Point mutations in a minibinder against a pentapeptide repeat protein

The target was a pentapeptide repeat-containing protein from a Chloroflexota bacterium.

Target sequence: MIDSKKIIYKGKKAVDEWITNHPDQRLDLSNLRFDKYDFKGWRLSRSIFNNASFIDCNFSEADISEISALNTNFSGCDFNNASLNRSNFSGSNCTGADFTNAWLYRCNFSGADLSNANFHLATTHKVKWPNDIILK

Starting binder sequence: MTKEELKQFKKMLDIIQELGAEDPEEIYEILKKEFPEELVKKFVEISKDDDAMLKLIDELKNN

Here is the predicted structure of the unmutated complex.
Amino acid sequence: MIDSKKIIYKGKKAVDEWITNHPDQRLDLSNLRFDKYDFKGWRLSRSIFNNASFIDCNFSEADISEISALNTNFSGCDFNNASLNRSNFSGSNCTGADFTNAWLYRCNFSGADLSNANFHLATTHKVKWPNDIILK
Amino acid sequence: MTKEELKQFKKMLDIIQELGAEDPEEIYEILKKEFPEELVKKFVEISKDDDAMLKLIDELKNN
């Protein structure tokens, strides 16, 4: 298995090439840390984000569908028009995130912190929302 | 899928997500009140199948 964690730092073209050349693998971004990075329009579907941090990052128009993002920090992220269908955000920090116009069909936000998150015009059919008791 | 059908399916999707309706029979009963029955039946069949729903969503995104 090729270590995919370094590919993300080489840019969108490198990621696109890696995914094309490794169709049976998922891009692994787990445990990585990003501050104010620009992922606008990137194709990151099916990637593993678990335990990573993406503080104030731009994911607008990105394809982040079917990702695993367990216990991931997305505070302040821009997800405007992003595709997140069937992604798992269980236990993630999404405080202040902007999901305006995002596509969230069957997303899992169980245990996530959605404080001050914006879902204006988002497609939210079959989303699993955080439990209010857990948020106490 | 026609442009008009997509427009109507978007309206249907907005209604059921606002009401939290996920059961096919509930979806049918809600939507038949405002939309033609043949379109409602088509939408309900789409809503039962994740791949069909994702295809619809993709077409809505590109419209």
């Amino acid at each position: 298995m090729i270590d995919s964690k370094k590919i993300i730092y080489k840019g969108k073209k490198a990621v696109d090439e890696w995914i094309t050349n490794h169709p049976d693998q998922r891009l692994d971004l787990s445990n990585l840390r990003f501050d104010k990075y620009d992922f606008k329009g990137w194709r990151l579907s099916r990637s593993i984000f678990n335990n990573a941090s993406f503080i104030d990052c731009n994911f607008s128009e990105a394809d982040i569908s079917e990702i695993s993002a367990l216990n991931t920090n997305f505070s302040g992220c821009d997800f405007n028009n992003a595709s997140l269908n069937r992604s798992n955000f269980s236990g993630s920090n999404c405080t202040g995130a902007d999901f305006t116009n995002a596509w969230l069909y069957r997303c899992n936000f169980s245990g996530a912190d959605l404080s001050n998150a914006n879902f204006h015009l988002a497609t939210t059919h079959k989303v699993k929302w955080p439990n209010d008791i857990i948020l106490k | 899928m026609t442009k008009e059908e997509l427009k109507q399916f978007k309206k249907m999707l907005d209604i059921i997500q606002e009401l939290g309706a996920e059961d096919p029979e509930e979806i049918y009963e809600i939507l038949k009140k405002e939309f033609p029955e043949e379109l409602v039946k088509k939408f309900v069949e789409i809503s039962k199948d994740d791949d069909a729903m994702l295809k619809l969503i993709d077409e809505l995104k590109n419209n």

All structures here were modeled, and every effect on binding is a prediction drawn from those models rather than a measurement.

The mutant Q17K underperformed the starting design by a wide margin in silico. Gln17, in the binder's first helix, had hydrogen-bonded to the backbone of target Ala122 and Thr124 while resting against Thr123 and His125. With lysine there, the complex could not be modeled reliably. A glutamine amide can both donate and accept hydrogen bonds, whereas lysine's charged tip can only donate, so the mutation probably broke a close match to the target backbone. The starting design remained the baseline.

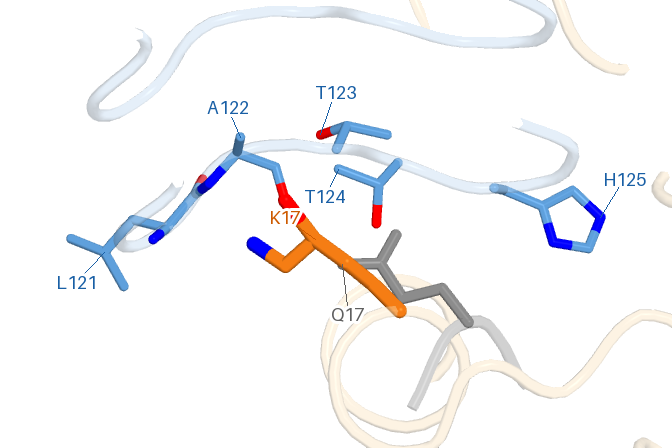
Q17K near target Ala122, Thr123, Thr124 and His125, with the old side chain in gray, the new one in orange and the target's residues in blue. Throughout, dashed lines are the polar contacts of just the one model drawn; the discussion ignores those that don't recur across predictions.

Predicted affinity fell steeply with I16S, also in the first helix. The binder's Ile16 had packed against target His125, but serine only grazed that ring, and the neighboring Gln17 lost its own contact with it. A bulky nonpolar side chain here seemed to cover the histidine and help seat the helix, which a small polar one could not do. Isoleucine was kept.

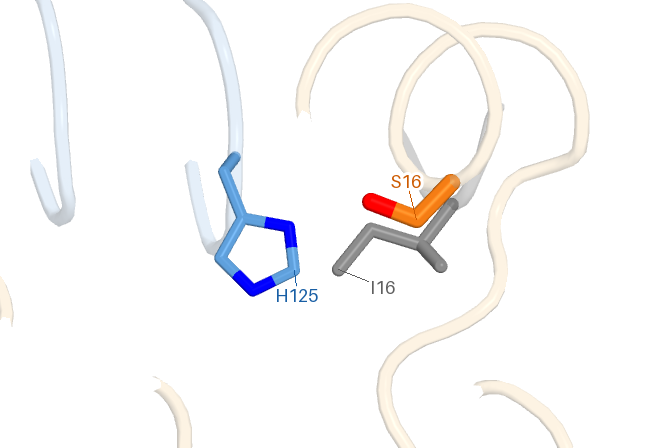
I16S beside target His125.

L54E, in the binder's fourth helix, greatly underperformed the baseline in silico. Leu54 had lain against target Asn85, Arg86 and Tyr105, and the glutamate mutant yielded no dependable binding geometry. Although a nearby arginine might seem to invite an acid, the leucine was probably valuable as a nonpolar filler among these side chains. A carboxylate is costly to strip of water unless its partners are precisely placed.

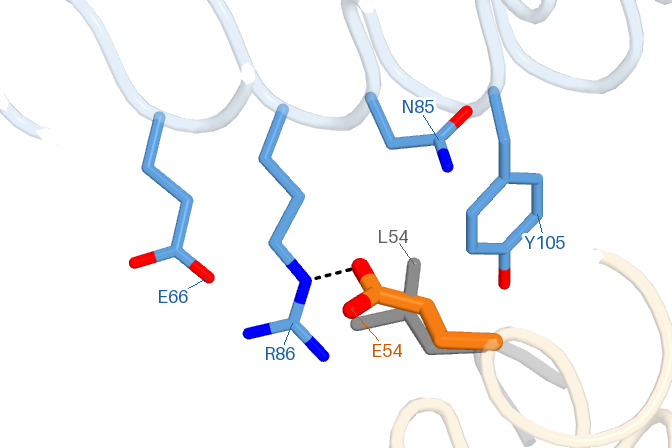
L54E with target Glu66, Asn85, Arg86 and Tyr105.

With Q17H, predicted affinity again dropped far below the baseline. The model gave no trustworthy placement of the binder, so nothing could be seen to replace glutamine's bonds to target Ala122 and Thr124. Histidine can donate and accept hydrogen bonds, but it does so from a rigid ring with different reach. Polarity alone was apparently insufficient at this position.

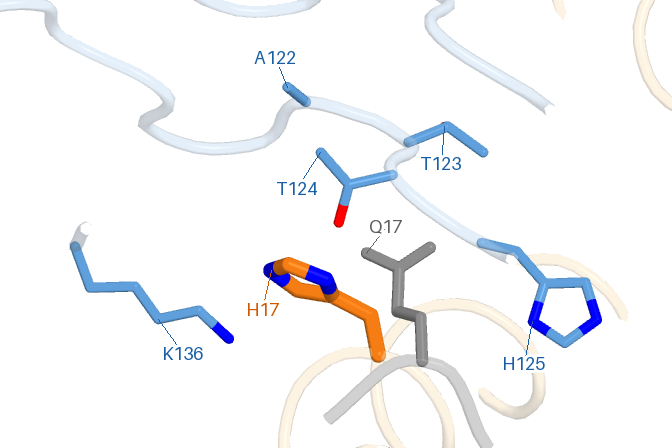
Q17H with target Ala122, Thr123, Thr124, His125 and Lys136.

The mutation M53I brought a large fall in predicted affinity. Met53, in the binder's fourth helix, packed against target Tyr105, and isoleucine did too, so the contacts did not explain the loss. One possibility was shape: methionine is long and flexible enough to mold itself to an aromatic ring, while isoleucine branches close to the backbone and has less freedom within a helix.

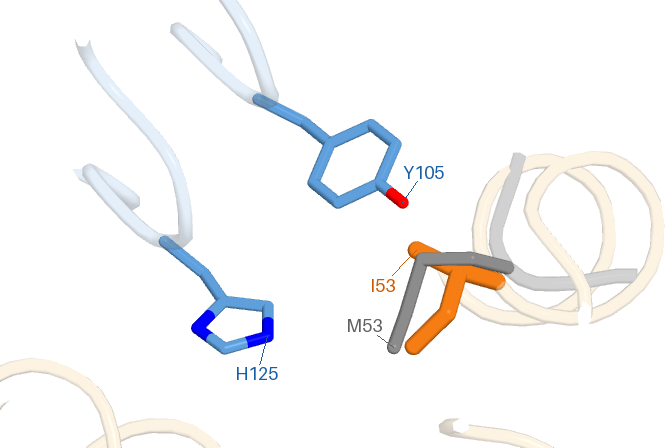
M53I near target Tyr105 and His125.

M53V, at the same position, also underperformed in silico, plainly but less severely. Valine still touched target Tyr105, and the binder's Lys61 gained a hydrogen bond to target Ser83. Valine shares isoleucine's branching at the beta carbon, so both results were consistent with a preference for an unbranched chain, although the milder loss could not be firmly assigned to the new bond. Methionine stayed in the baseline.

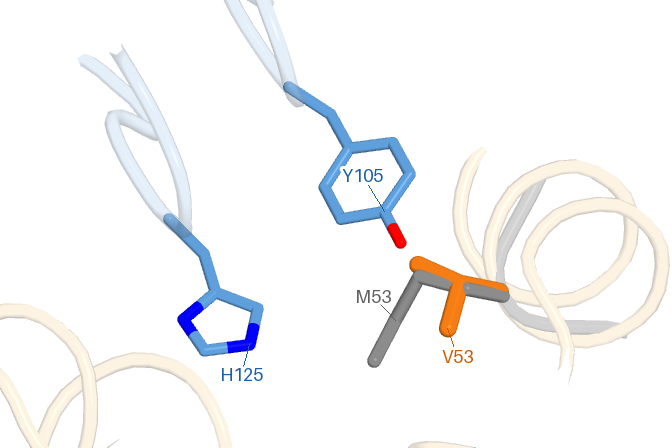
M53V near target Tyr105 and His125.

Predicted affinity fell with E22D, in the loop after the binder's first helix. Glu22 had packed against target Lys126, whereas aspartate only brushed His125 and Lys126. Elsewhere, the binder's Leu13 picked up a contact with target Thr123. Because the mutation preserved the negative charge and removed one methylene group, side-chain length appeared to matter. It was not carried forward.

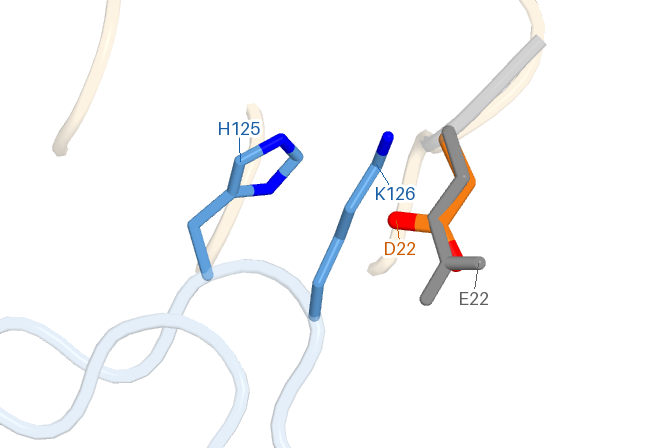
E22D near target His125 and Lys126.

D51N left predicted affinity essentially unchanged. Asp51, in the binder's fourth helix, made only glancing contact with target Arg86, and asparagine did the same. Removing a negative charge near an arginine might have been costly, but this pair seemed too loosely associated to contribute much. The baseline retained aspartate.

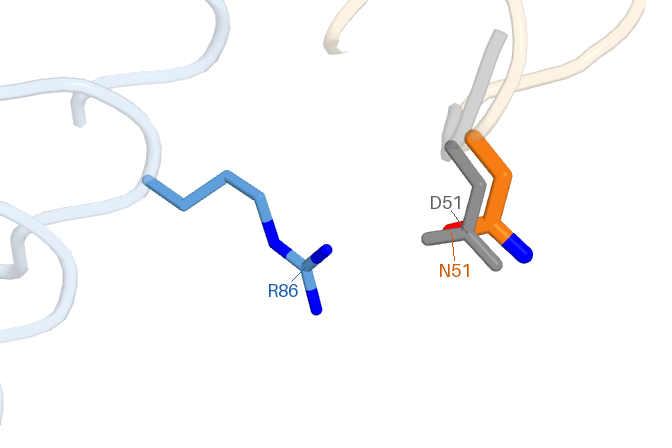
D51N beside target Arg86.

The mutant I57L outperformed the baseline in silico. In the binder's fourth helix, leucine packed against target Trp103 and Tyr105 just as isoleucine had, and the binder's Lys61 gained a hydrogen bond to the backbone of target Asn81. Leucine has the same size as isoleucine but branches farther from the backbone and is more readily accommodated in a helix. It may have let the helix settle more closely against the aromatic pair. This mutant became the new baseline.

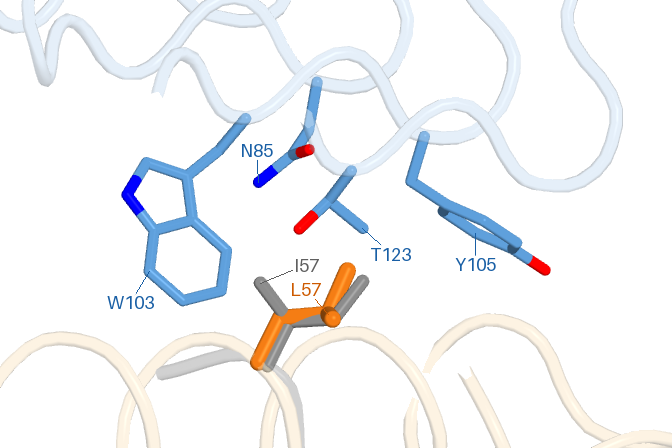
I57L with target Asn85, Trp103, Tyr105 and Thr123.

Adding K10T lowered predicted affinity. Lys10, in the binder's first helix, had only just reached target Thr123, and threonine made no persistent contact with the target. So faint an interaction hardly accounted for the decline. The loss of positive charge or threonine's weaker tendency to form a helix may have contributed. Lysine was retained.

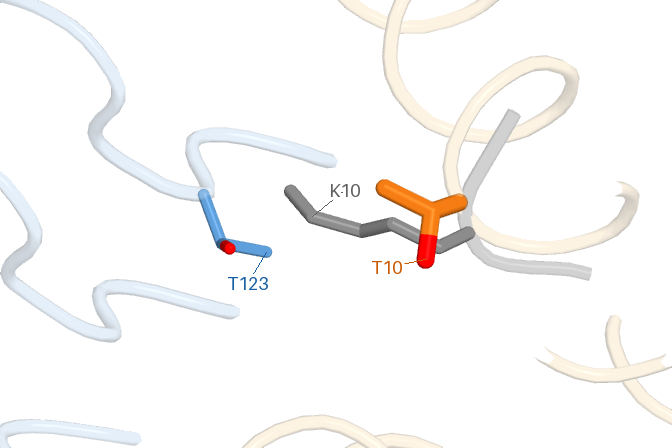
K10T near target Thr123.

A21L underperformed the baseline in silico. Ala21, in the loop following the binder's first helix, was at the very edge of contact with target His125, and the larger leucine engaged it no better. The contacts offered no clear cause. The added bulk may have disturbed the loop without finding any target surface to cover, and the mutation was dropped.

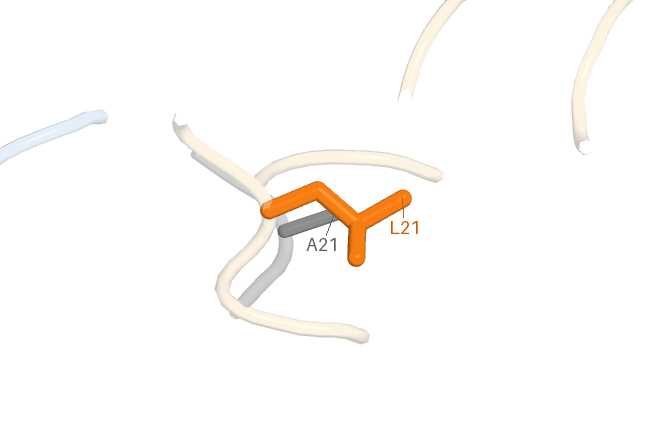
A21L, with no target residue close enough to be drawn.

For Q17Y, the fall in predicted affinity was large. As with lysine and histidine at this position, no credible arrangement of the complex emerged. Tyrosine's bulky ring carries its hydroxyl well beyond the position of a glutamine amide. Together, these mutants suggested that the target backbone at Ala122 and Thr124 called for glutamine's particular length and hydrogen-bonding pattern.

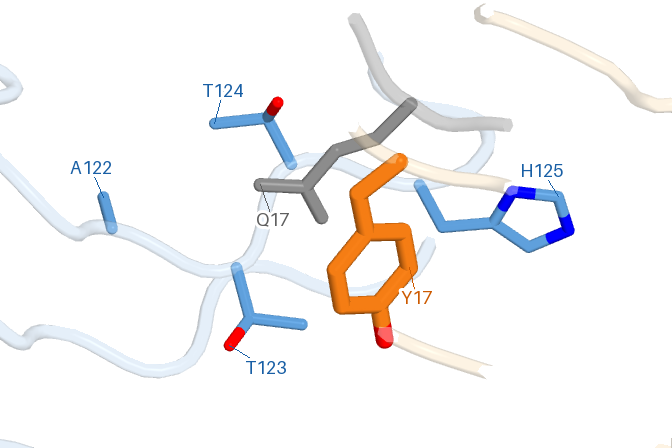
Q17Y with target Ala122, Thr123, Thr124 and His125.

L13I performed on a par with the baseline in silico. Leu13, in the binder's first helix, had packed against target Thr123 and His125 in that baseline, while isoleucine kept only a faint touch on Thr123. The binder's Asp50 also ceased to pack against target Tyr105. These losses carried no evident cost, suggesting that close packing at position 13 was less important than it looked. Leucine stayed.

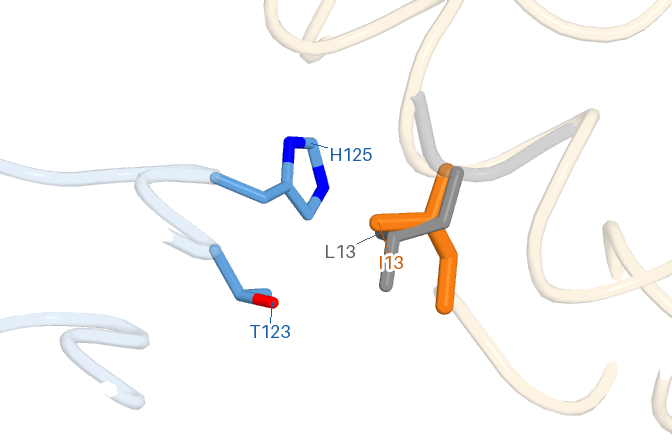
L13I near target Thr123 and His125.

Predicted affinity rose with S47D. Ser47, in the binder's third helix, had scarcely reached target Lys126. Aspartate formed a salt bridge with that lysine, joined it through a backbone hydrogen bond, and both hydrogen-bonded to and packed against target His125. The gain probably came from placing a carboxylate where a positive charge and hydrogen-bond donors were within reach. The mutation was carried forward, making S47D/I57L the baseline.

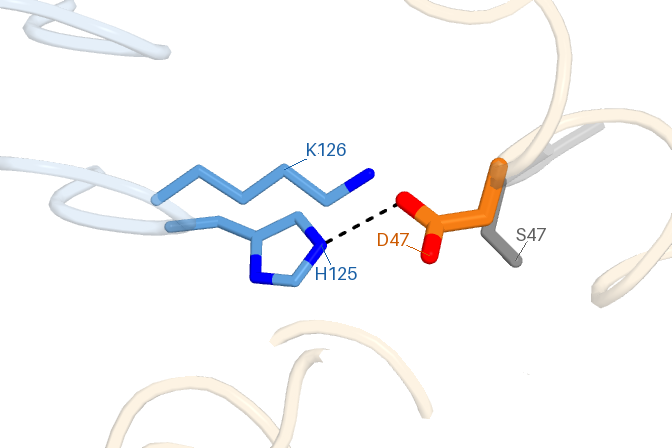
S47D beside target His125 and Lys126.

Tried on this new baseline, E22D once more underperformed in silico. This time the aspartate in the binder's loop still packed against target Lys126, as glutamate had, so a lost contact could not explain the result. The decline in both backgrounds pointed to a preference for the longer acid, perhaps through finer positioning of its charge or the conformation of the loop. Glutamate was kept.

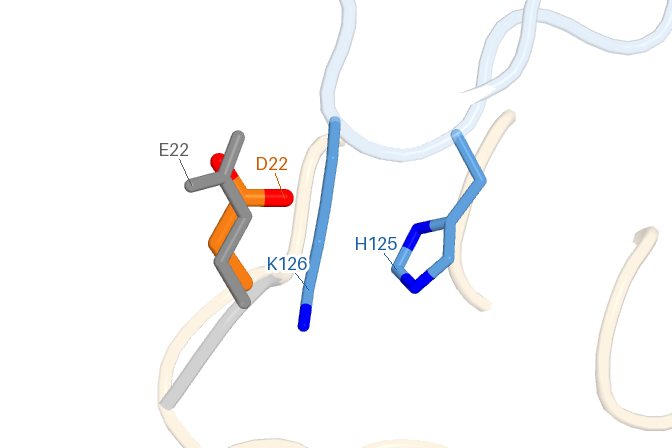
E22D near target His125 and Lys126, in the S47D/I57L background.

The mutation L60M made no appreciable difference to predicted affinity. Leu60, near the end of the binder's fourth helix, lay against target Trp103, and methionine preserved that contact. The broad indole ring seemed to accept either of these similarly sized nonpolar partners. The baseline was left as it stood.

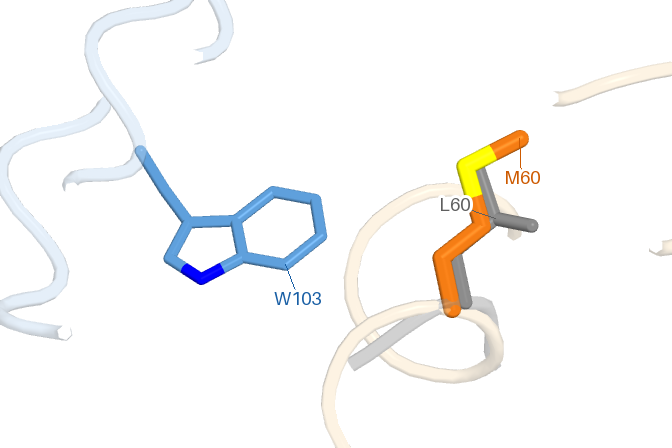
L60M beside target Trp103.

With D51S, predicted affinity held level. The slight contact between the binder's Asp51 and target Arg86 disappeared, and serine had no lasting partner on the target. Taken with the asparagine mutant, this implied that neither the charge nor the contact at position 51 mattered much. The mutation was not adopted.

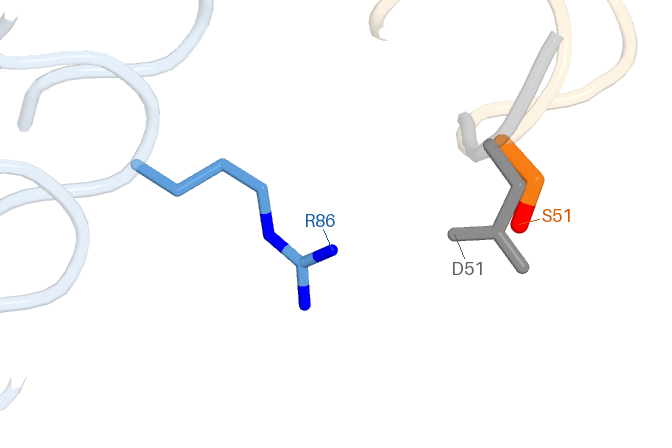
D51S near target Arg86.

The best design overall was S47D/I57L, which far outperformed the starting binder in silico and had a confidently modeled interface.

Final binder sequence: MTKEELKQFKKMLDIIQELGAEDPEEIYEILKKEFPEELVKKFVEIDKDDDAMLKLLDELKNN

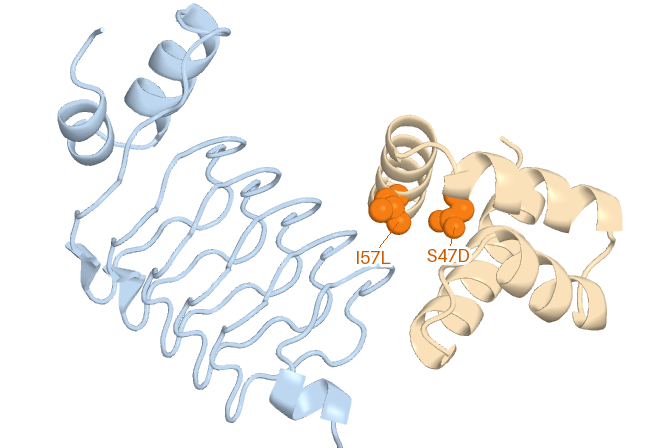
The whole final complex, with the target in pale blue, the binder in pale orange and the side chains that differ from the start as orange spheres.

The predictions favored a binder that engaged two patches of the target's loops. At the stretch from target Ala122 to Lys126, they favored glutamine at binder position 17 to bond with the backbone, and a bulky nonpolar residue such as isoleucine at 16 to cover His125. Acids suited the area around target Lys126, with aspartate at binder position 47 and the longer glutamate at 22.

At the patch around target Trp103 and Tyr105, the predictions favored nonpolar side chains without beta branching along the binder's fourth helix: methionine at 53, leucine at 54 and 57, and leucine or methionine at 60. The binder's Asp50, which bonded to Tyr105 and formed a salt bridge with target Arg106, and its Lys61, which lay against Trp103, also belonged to this interface, but neither was mutated.

Binder position 13 tolerated isoleucine, and position 51 tolerated neutral polar residues. The models disfavored threonine at 10 and leucine at 21, although those positions hardly met the target. Above all, they argued against replacing Gln17, putting a small polar residue at 16, placing an acid at 54 or introducing beta branching at 53.